# Reading a nanobody interface, one substitution at a time

The target is a cyclic nucleotide-binding domain-containing protein from Desulfovibrionales, possibly one domain of a longer chain. The binder is a nanobody. Residues are numbered sequentially along each chain, not by an antibody scheme.

Target sequence: MREIPFDLSDKDILERLKNVPAFDNLPESHIRAVMKAASVCRYEAGETLINQGDCDNRVFFLIFGKLSILVADKQVGQLQRLGDVFGEMGIIDGSPRSATIKADRASLVISLDDTAIGSLGETSKIFVQAVMYRVFAEVLAIRLREANQKITSLQNELDKLKK

Starting binder sequence: QVQLQESGGGLVQAGGSLRLSCAASGTTFSPNPTGWYRQAPGKERELVASILIRSFTEYADSVKGRFTISRDNAKNTVYLQMNSLKPEDTAVYYCAVQDLSSRDFDDGLAYWGQGTQVTVSS

Backbone model:
Amino acid sequence: MREIPFDLSDKDILERLKNVPAFDNLPESHIRAVMKAASVCRYEAGETLINQGDCDNRVFFLIFGKLSILVADKQVGQLQRLGDVFGEMGIIDGSPRSATIKADRASLVISLDDTAIGSLGETSKIFVQAVMYRVFAEVLAIRLREANQKITSLQNELDKLKK
Amino acid sequence: QVQLQESGGGLVQAGGSLRLSCAASGTTFSPNPTGWYRQAPGKERELVASILIRSFTEYADSVKGRFTISRDNAKNTVYLQMNSLKPEDTAVYYCAVQDLSSRDFDDGLAYWGQGTQVTVSS
Repeated sequence: MREIPFDLSDKDILERLKNVPAFDNLPESHIRAVMKAASVCRYEAGETLINQGDCDNRVFFLIFGKLSILVADKQVGQLQRLGDVFGEMGIIDGSPRSATIKADRASLVISLDDTAIGSLGETSKIFVQAVMYRVFAEVLAIRLREANQKITSLQNELDKLKK
Repeated sequence: QVQLQESGGGLVQAGGSLRLSCAASGTTFSPNPTGWYRQAPGKERELVASILIRSFTEYADSVKGRFTISRDNAKNTVYLQMNSLKPEDTAVYYCAVQDLSSRDFDDGLAYWGQGTQVTVSS
């Protein structure tokens, strides 16, 4: 992993951030406030971002790249869309990491943690928390729908076997 | 209408250099993922180099240290500087840009140029 220096006066970086779905309705000033608490990190192909079972309060936003989701060393999914979020449960309820996240190619992520958020002024902290919890709700809703679809599919296959 | 126009290809001796250029109209390279791809006869198209931002570039292992991607946002142009060319670099080179409307980095919604031939003689 390598932390990349970034400058919000760089039009390329700011325009990329404005296209992250979690940020698409935020004024530029709110995006700048979030990014004061953030680190921008590069991961090479094969590098691990999160180990299953770790206690870790970092939340991540995928800016570019492709990541595998592994549970007990088995790939169960991928993250490959602009603004995909992972690691949120550590902030929500302090849970140990439920999966390992590994880079399939050179990937760029935004990393936020409790310590960095806690160091913001009170108004900026409220904005960052509001953005994060809105994004977490959206991600969890999508995951719940996908899980329900998987349950239905598995139930149908089980019903075929009982005949 | 999005149009990408490559230039700078040609015939060069092994060990030589070429600089490819790609100008865009109807879209912008920044802040879109932008890259150079190549396709040799009988092979699949492969990524050569990509740029998201100045501090985030990616290169195929076979070209690291020899090729450099850069982007001039004011001219809406992307470049590939190719040094120490080898016969294995012979291919049609394409520039590409991924539309901001695409959320999936692996989806096939990228806009492509028509390609420029690079031939490296031994």

Structures and binding outcomes alike come from computer modelling; nothing here was measured.

## The site

The modelled patch on the target mixes greasy and charged surface. Phe64, Ala106 and Leu108 offer hydrophobic contact, Asp12 is acidic, and Arg16, Arg42, Arg81 and Arg105 are basic.

The starting binder meets it with three regions. In CDR2, Leu52, Ile53 and Phe56 supply hydrophobic contact, while Glu58 forms a salt bridge with the target's Arg105. In CDR3, Phe105 packs broadly around the target's Phe64 and Leu82, and its backbone pairs with that of Gln80. Ser30 in CDR1 and the framework residues Arg71 and Asn73 all engage Asp12.

Each step below is compared with the incumbent, the best design so far.

## Step 1: Pro54

In silico, proline in place of Arg54 should raise affinity for the target, so it is carried forward. Arg54, in CDR2, only grazes the target's Asp10, and proline only grazes Asp12. Such slight contacts don't explain the gain.

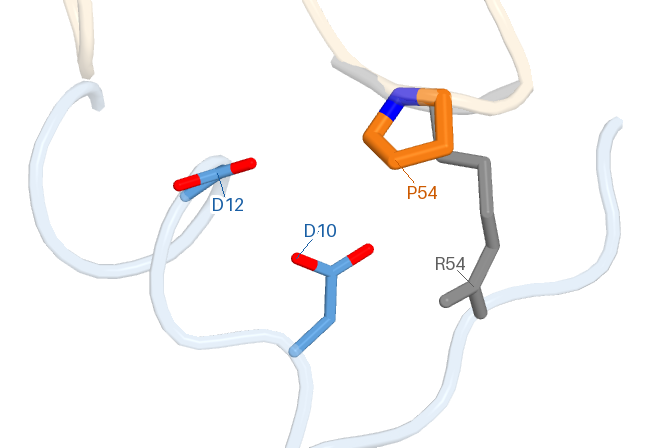
Proline in place of the binder's Arg54 (old side chain gray, new one orange), near the target's Asp10 and Asp12 (blue). In every panel, a dashed line is a polar contact in that particular model; the text follows the consensus of the predictions, so the two can differ.

## Step 2: Asp52 and Trp53

Following aspartate in place of Leu52 and tryptophan in place of Ile53, the complex is predicted to be much less stable, and the incumbent stays. In CDR2, Leu52 rests on the target's Arg16 and Phe64, and Ile53 on Asp12 and Ile13. The model finds no reliable placement for either newcomer. Aspartate probably suits Phe64 poorly, being charged where leucine was greasy, but the pair can't be separated.

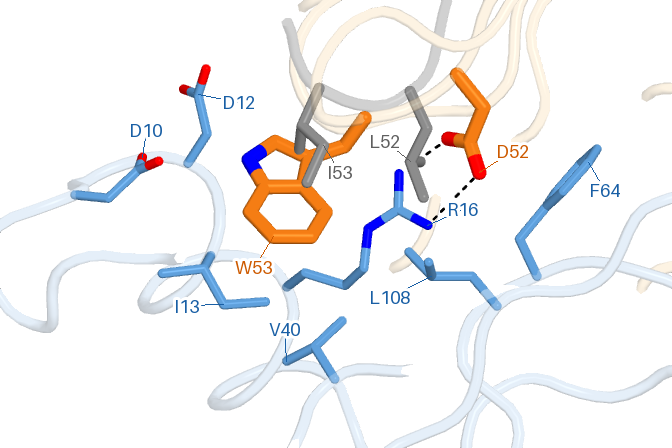
Aspartate in place of Leu52 and tryptophan in place of Ile53, with the target's Asp12, Ile13, Arg16 and Phe64 among the residues drawn.

## Step 3: Ile105

A change is made to CDR3: isoleucine in place of Phe105. The predicted outcome for binding is a decline, and the incumbent keeps its phenylalanine. The contacts are a poor guide here. Phe105 packs broadly in the starting model but has no steady contact in the incumbent's model for this step, while isoleucine just grazes the target's Gln80. Asp104 also loses its packing on Arg81.

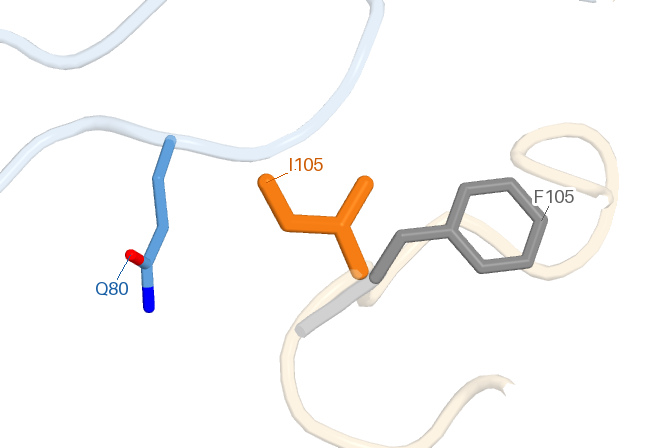
Isoleucine in place of the binder's Phe105, near the target's Gln80.

## Step 4: Ala55

Consider alanine in place of Ser55, in CDR2. Relative to the incumbent, the predicted affinity is neither raised nor lowered, and serine stays. Ser55 lightly touches the target's Ile4 and Pro5; alanine lightly touches Arg2 and Ile4. With so little contact on either side, a small side-chain trim plausibly matters little, even though Asn73 loses its hydrogen bond to Asp12 in this model.

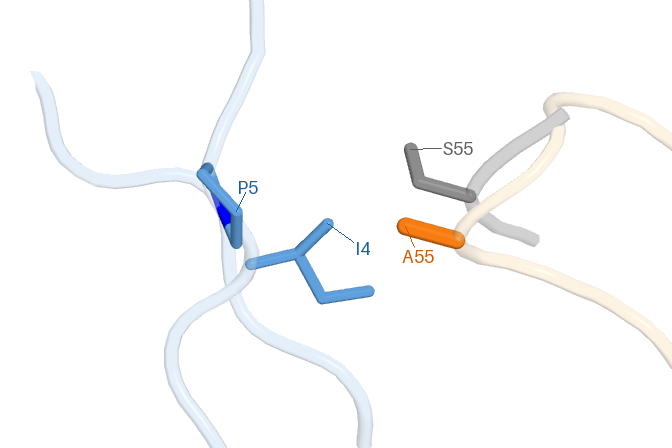
Alanine in place of the binder's Ser55, near the target's Ile4 and Pro5.

## Step 5: Gly58

In silico, glycine in place of Glu58 should sharply lower affinity for the target, so the incumbent stays. Glu58 makes a salt bridge with the target's Arg105 and packs on Ala106. Glycine has no side chain to do either, and its variant has no dependable pose. As the only substitution in this step, it points to the lost acidic side chain as the likely cause.

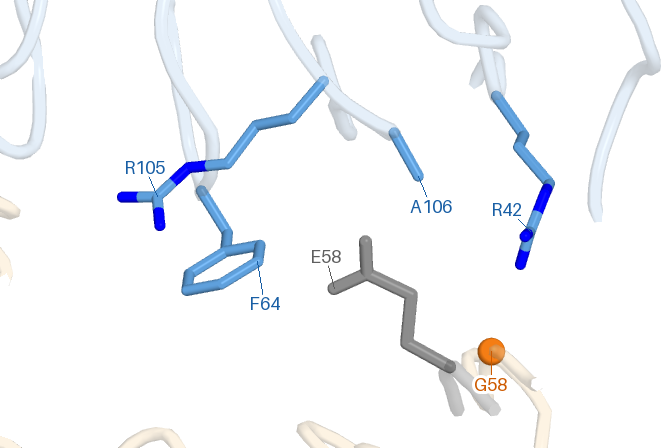
Glycine in place of the binder's Glu58, with the target's Arg42, Phe64, Arg105 and Ala106.

## Step 6: Phe53 and Asn106

Following phenylalanine in place of Ile53 and asparagine in place of Asp106, the complex is predicted to be more stable, and both substitutions are carried forward. Ile53 covers the target's Asp12 and Ile13; Phe53 keeps those and adds Phe6, Arg16 and Leu108. In CDR3, Asp106 merely brushes Gln80, and Asn106 has no steady contact. The larger aromatic surface is a likely contributor, though the two changes were not tested apart.

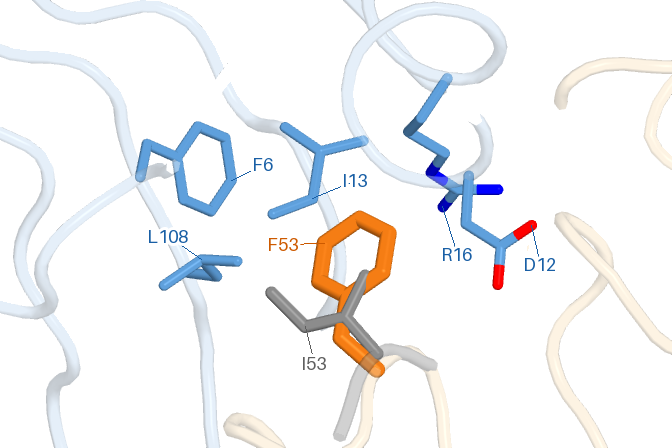
Phenylalanine in place of the binder's Ile53, with the target's Phe6, Asp12, Ile13, Arg16 and Leu108.

## Step 7: Arg31, Met53, Asp56 and Asn104

A change is made at four positions: arginine in place of Pro31, methionine in place of Phe53, aspartate in place of Phe56 and asparagine in place of Asp104. The predicted outcome for binding is a steep decline, and the incumbent stays. There are gains: Arg31 forms a salt bridge with the target's Asp12, and Asp56 forms them with Arg2 and Arg42. But Met53 keeps only Leu108 of Phe53's contacts, adding Ile4, and Asp56 gives up Phe64, Ala106, Ser107 and Leu108. The Glu58 salt bridge also disappears. New charge pairs probably don't repay the lost hydrophobic cover.

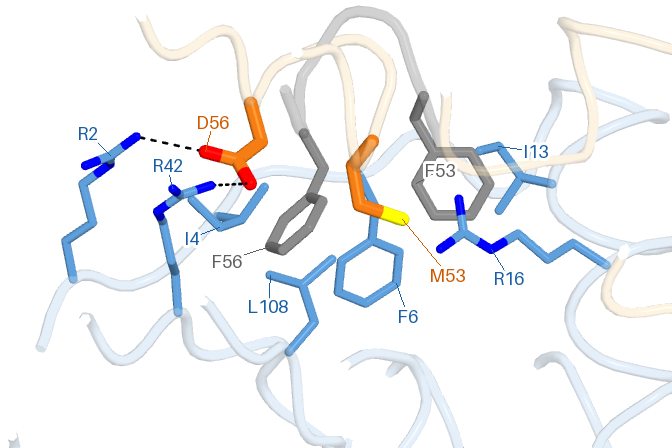
Methionine in place of Phe53 and aspartate in place of Phe56, with the target's Ile4, Arg42 and Leu108 among the residues drawn.

## Step 8: Gly31 and Ile105

Consider glycine in place of Pro31 together with isoleucine in place of Phe105. Relative to the incumbent, the predicted affinity is greatly lowered, and neither is kept. Pro31 packs on the target's Asp12 and Glu15, which glycine only skims. Ile105 retains the backbone pairing with Gln80 but loses contact with Ile63 and Gly65. Less side-chain surface at both positions may contribute, though the contact losses look modest for so large a drop.

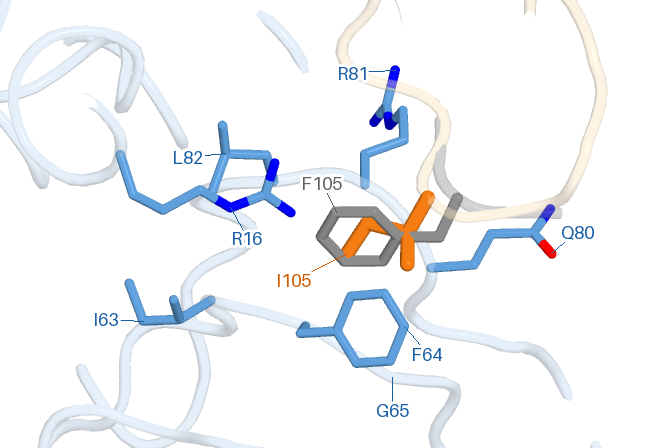
Isoleucine in place of the binder's Phe105, with the target's Phe64, Gln80, Arg81 and Leu82 among the residues drawn.

## Step 9: Val33, Tyr56, Gly104 and Met105

In silico, valine in place of Pro33, tyrosine in place of Phe56, glycine in place of Asp104 and methionine in place of Phe105 should together lower affinity for the target drastically. The incumbent stays. Pro33 packs on the target's Arg16 and Phe64, Phe56 spans Arg42 to Leu108, Asp104 sits on Arg81, and Phe105 surrounds Phe64. None of the replacements settles into a trustworthy pose, so the blame can't be divided.

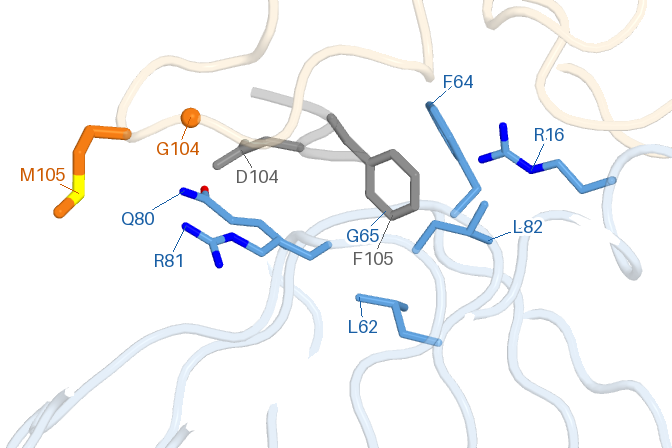
Glycine in place of Asp104 and methionine in place of Phe105, laid onto the earlier design's pose, with the target's Phe64, Gln80 and Arg81 among the residues drawn.

## Step 10: Tyr53 and Gly56

Following tyrosine in place of Phe53 and glycine in place of Phe56, the complex is predicted to be far less stable, and the incumbent stays. Both phenylalanines pack on the target's Leu108, with Phe53 also reaching Ile13 and Phe56 reaching Phe64. Neither replacement is placed with confidence. Glycine removes an entire aromatic side chain, a plausible part of the loss; tyrosine's share is unknown.

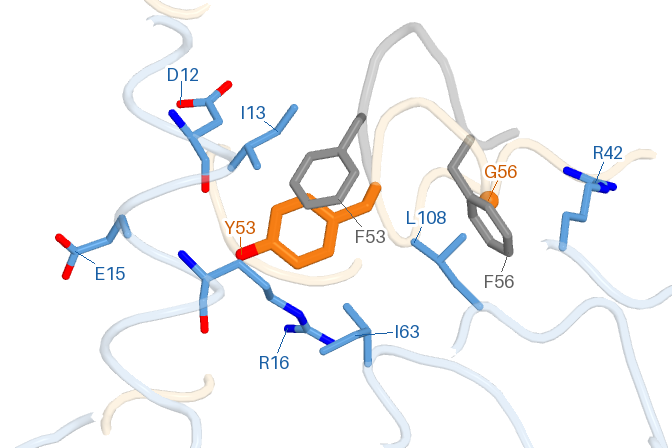
Tyrosine in place of Phe53 and glycine in place of Phe56, laid onto the earlier design's pose, with the target's Ile13, Arg42 and Leu108 among the residues drawn.

## Step 11: Gly31 and Leu105

A change is made to the binder: glycine in place of Pro31 and leucine in place of Phe105. The predicted outcome for binding is a decline, and the incumbent stays. Leu105 holds most of phenylalanine's contacts and the backbone pairing with Gln80. Gly31 makes a backbone hydrogen bond to the target's Arg16, and Asn106 gains contacts with Gly65 and Lys66. Against that, Asp104 no longer packs on Arg81. The contacts pull both ways and don't settle the reason.

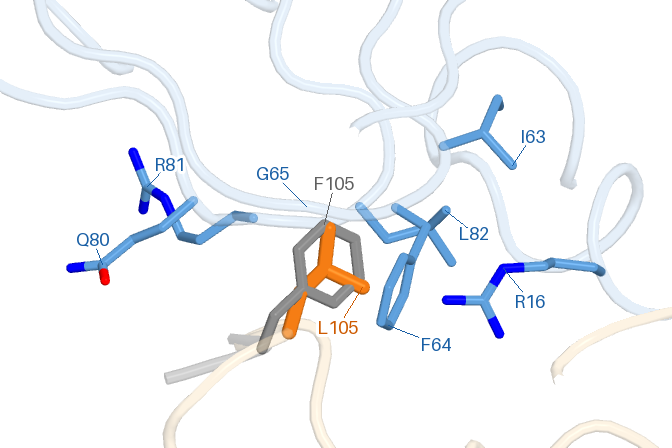
Leucine in place of the binder's Phe105, with the target's Phe64, Gln80, Arg81 and Leu82 among the residues drawn.

## Step 12: Ile53 and Lys107

Consider isoleucine in place of Phe53 and lysine in place of Asp107. Relative to the incumbent, the predicted affinity is lowered, and Phe53 stays. Ile53 holds the target's Asp12 and Ile13 but lets go of Phe6, Arg16 and Leu108. Position 107, in CDR3, has no steady contact before or after. The smaller side chain at 53 is the likelier culprit, though lysine's effect isn't isolated.

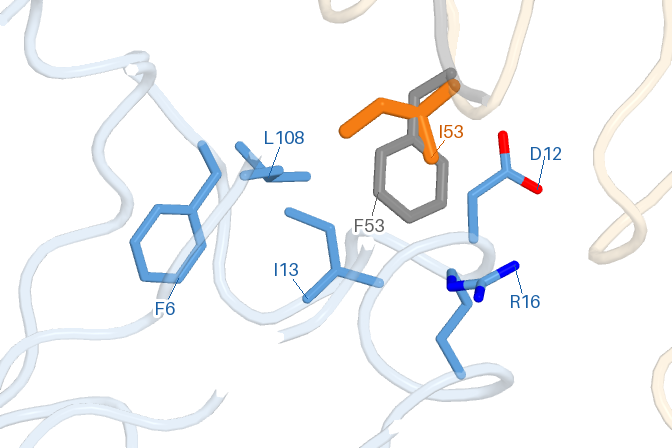
Isoleucine in place of the binder's Phe53, with the target's Phe6, Asp12, Ile13, Arg16 and Leu108.

## Step 13: Gly31, Arg33, Ile105 and Phe110

In silico, glycine in place of Pro31, arginine in place of Pro33, isoleucine in place of Phe105 and phenylalanine in place of Ala110 should together raise affinity for the target. All four are carried forward. Gly31 makes a backbone hydrogen bond to the target's Asp12. Arg33 packs on Phe64 but lies near Arg105, a like charge. Ile105 packs on fewer residues, keeping Phe64, Gln80 and the backbone pairing, while Phe110 touches nothing on the target. Ser55 also gains a hydrogen bond to the backbone of Pro5. Glycine and isoleucine fared badly together in step 8, so the gain seems to depend on the company they keep.

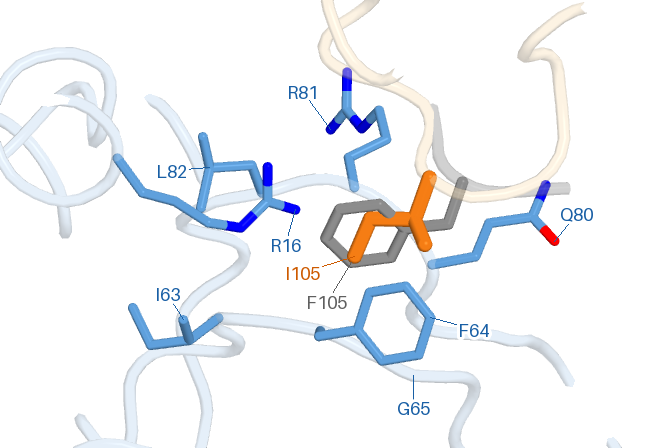
Isoleucine in place of the binder's Phe105, with the target's Phe64, Gln80, Arg81 and Leu82 among the residues drawn.

## Step 14: Ser53 and Pro56

Following serine in place of Phe53 and proline in place of Phe56, the complex is predicted to be much less stable, and the incumbent stays. The two phenylalanines cover hydrophobic residues including the target's Ile13, Phe64 and Leu108. Serine is small and polar, and proline offers no aromatic ring. Neither has a reliable pose, but lost hydrophobic surface is a reasonable inference for the pair.

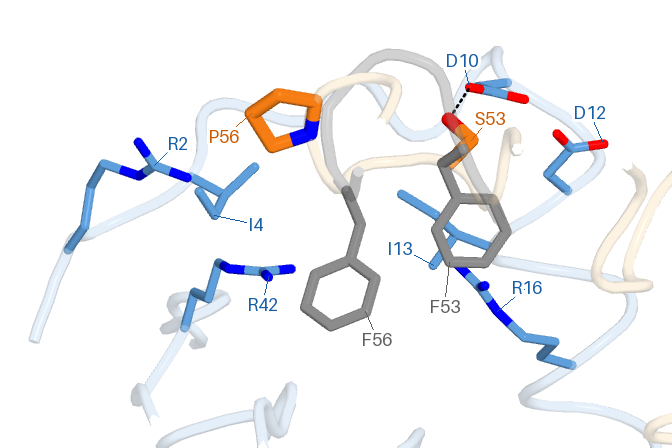
Serine in place of Phe53 and proline in place of Phe56, with the target's Ile4, Ile13 and Arg42 among the residues drawn.

## Step 15: Glu30, Tyr53, Tyr56 and Asn104

A change is made to the binder: glutamate in place of Ser30, tyrosine in place of both Phe53 and Phe56, and asparagine in place of Asp104. The predicted outcome for binding is a severe decline, and the incumbent stays. Ser30 hydrogen-bonds to the target's Asp12, where glutamate would bring a second negative charge. Asp104 hydrogen-bonds to Gln80 and packs on Arg81; asparagine lacks its charge. Repulsion at Asp12 may contribute, but no replacement is confidently placed and no single one can be blamed.

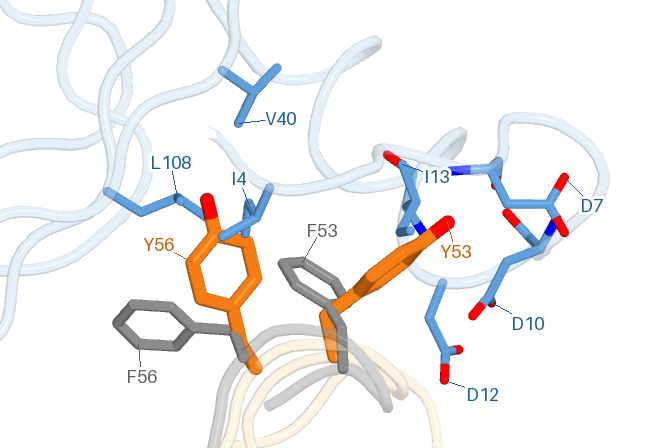
Tyrosine in place of Phe53 and of Phe56, laid onto the earlier design's pose, with the target's Ile4, Asp12, Ile13 and Leu108 among the residues drawn.

## Step 16: Asn108 and Ile109

Consider asparagine in place of Gly108 and isoleucine in place of Leu109, both in CDR3. Relative to the incumbent, the predicted affinity is raised, and both are carried forward. Neither position steadily touches the target, before or after. The one recorded shift is nearby, where Asn106 trades a hydrogen bond to the target's Gln80 for one to Lys66. An indirect effect through the loop is possible, but the contacts don't establish it.

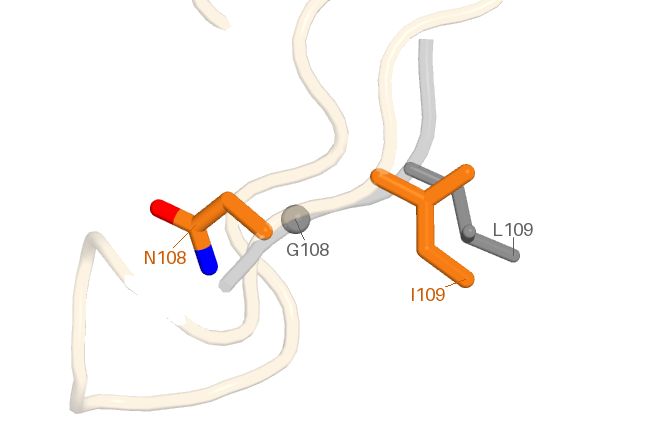
Asparagine in place of Gly108 and isoleucine in place of Leu109, with no target residue close enough to be drawn.

## Step 17: Glu54, Asp56, Ser100 and Met105

In silico, glutamate in place of Pro54, aspartate in place of Phe56, serine in place of Leu100 and methionine in place of Ile105 should together lower affinity for the target by a wide margin. The incumbent stays. Met105 actually touches more of the target than Ile105 does. Asp56 forms a salt bridge with Arg42 but keeps only Leu108 of Phe56's hydrophobic contacts. Losing that aromatic cover is a plausible cause, within an unseparated group of four.

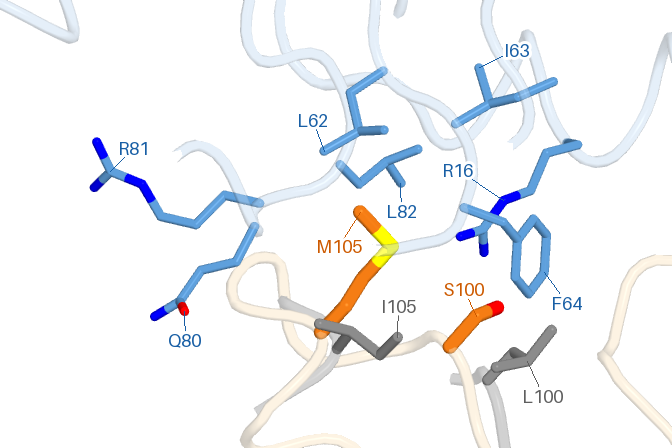
Serine in place of Leu100 and methionine in place of Ile105, with the target's Arg16, Phe64, Gln80 and Leu82 among the residues drawn.

## Step 18: Tyr54 and Phe103

Following tyrosine in place of Pro54 and phenylalanine in place of Arg103, the complex is predicted to be less stable, and the incumbent stays. Arg103 packs on the target's Pro21 and Leu82, and its side chain hydrogen-bonds to the backbone of Leu82. Phe103 keeps the backbone pairing with Leu82 but can't replace that side-chain bond, a likely cost even though arginine sits near the like-charged Arg81. Tyr54 still only grazes Asp10.

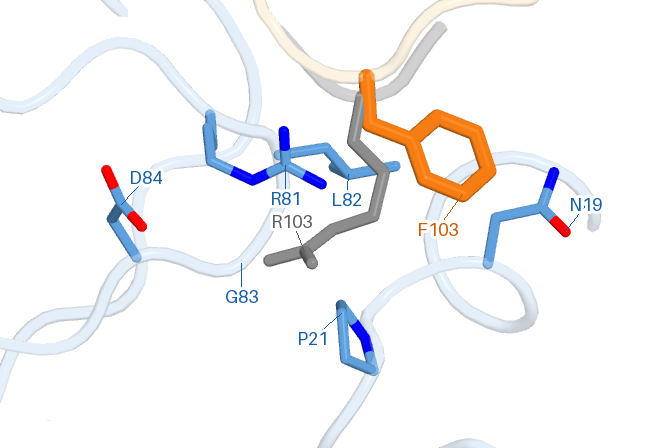
Phenylalanine in place of the binder's Arg103, with the target's Asn19, Pro21, Arg81 and Leu82 among the residues drawn.

## The final design

The overall best is the design from step 16, predicted to bind far better than the starting one.

Final binder sequence: QVQLQESGGGLVQAGGSLRLSCAASGTTFSGNRTGWYRQAPGKERELVASILFPSFTEYADSVKGRFTISRDNAKNTVYLQMNSLKPEDTAVYYCAVQDLSSRDINDNIFYWGQGTQVTVSS

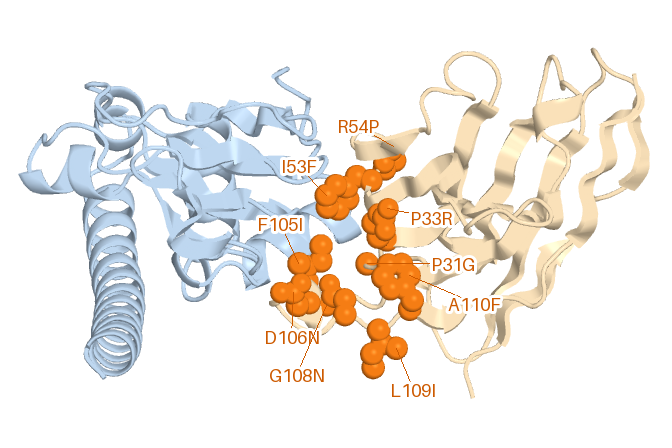
The whole final complex, target pale blue and binder pale orange, with the side chains that differ from the start as orange spheres.

## What this target wants from a binder

The predictions favor a hydrophobic CDR2 flanked by well-placed charges. Position 53 does best with phenylalanine, which reaches the target's Phe6, Ile13 and Leu108. Position 56 also favors phenylalanine, over Phe64 and Leu108. Every replacement tried for either phenylalanine came in a losing combination, including aspartates that gained salt bridges. Leu52 belongs to the same greasy surface, though its only test was a paired one.

Glu58 has the clearest case for a charge: it answers the target's Arg105, and removing it alone was predicted to be very costly. The predictions also favor keeping Ser30 near Asp12, Asp104 beside Gln80 and Arg81, and Arg103 against Leu82, with less certainty because their replacements were never tested alone.

Position 105 needs a hydrophobic side chain, but which one depends on context. Isoleucine looked worse alone and with Gly31, yet belongs to the winning set that added Arg33 and Phe110. Positions 108 and 109 show that residues away from the target can matter too, for reasons the contacts leave open.

What to avoid, on these predictions, is trading the CDR2 aromatics for small or charged side chains, removing the acid at 58, or judging a substitution by its count of new contacts alone.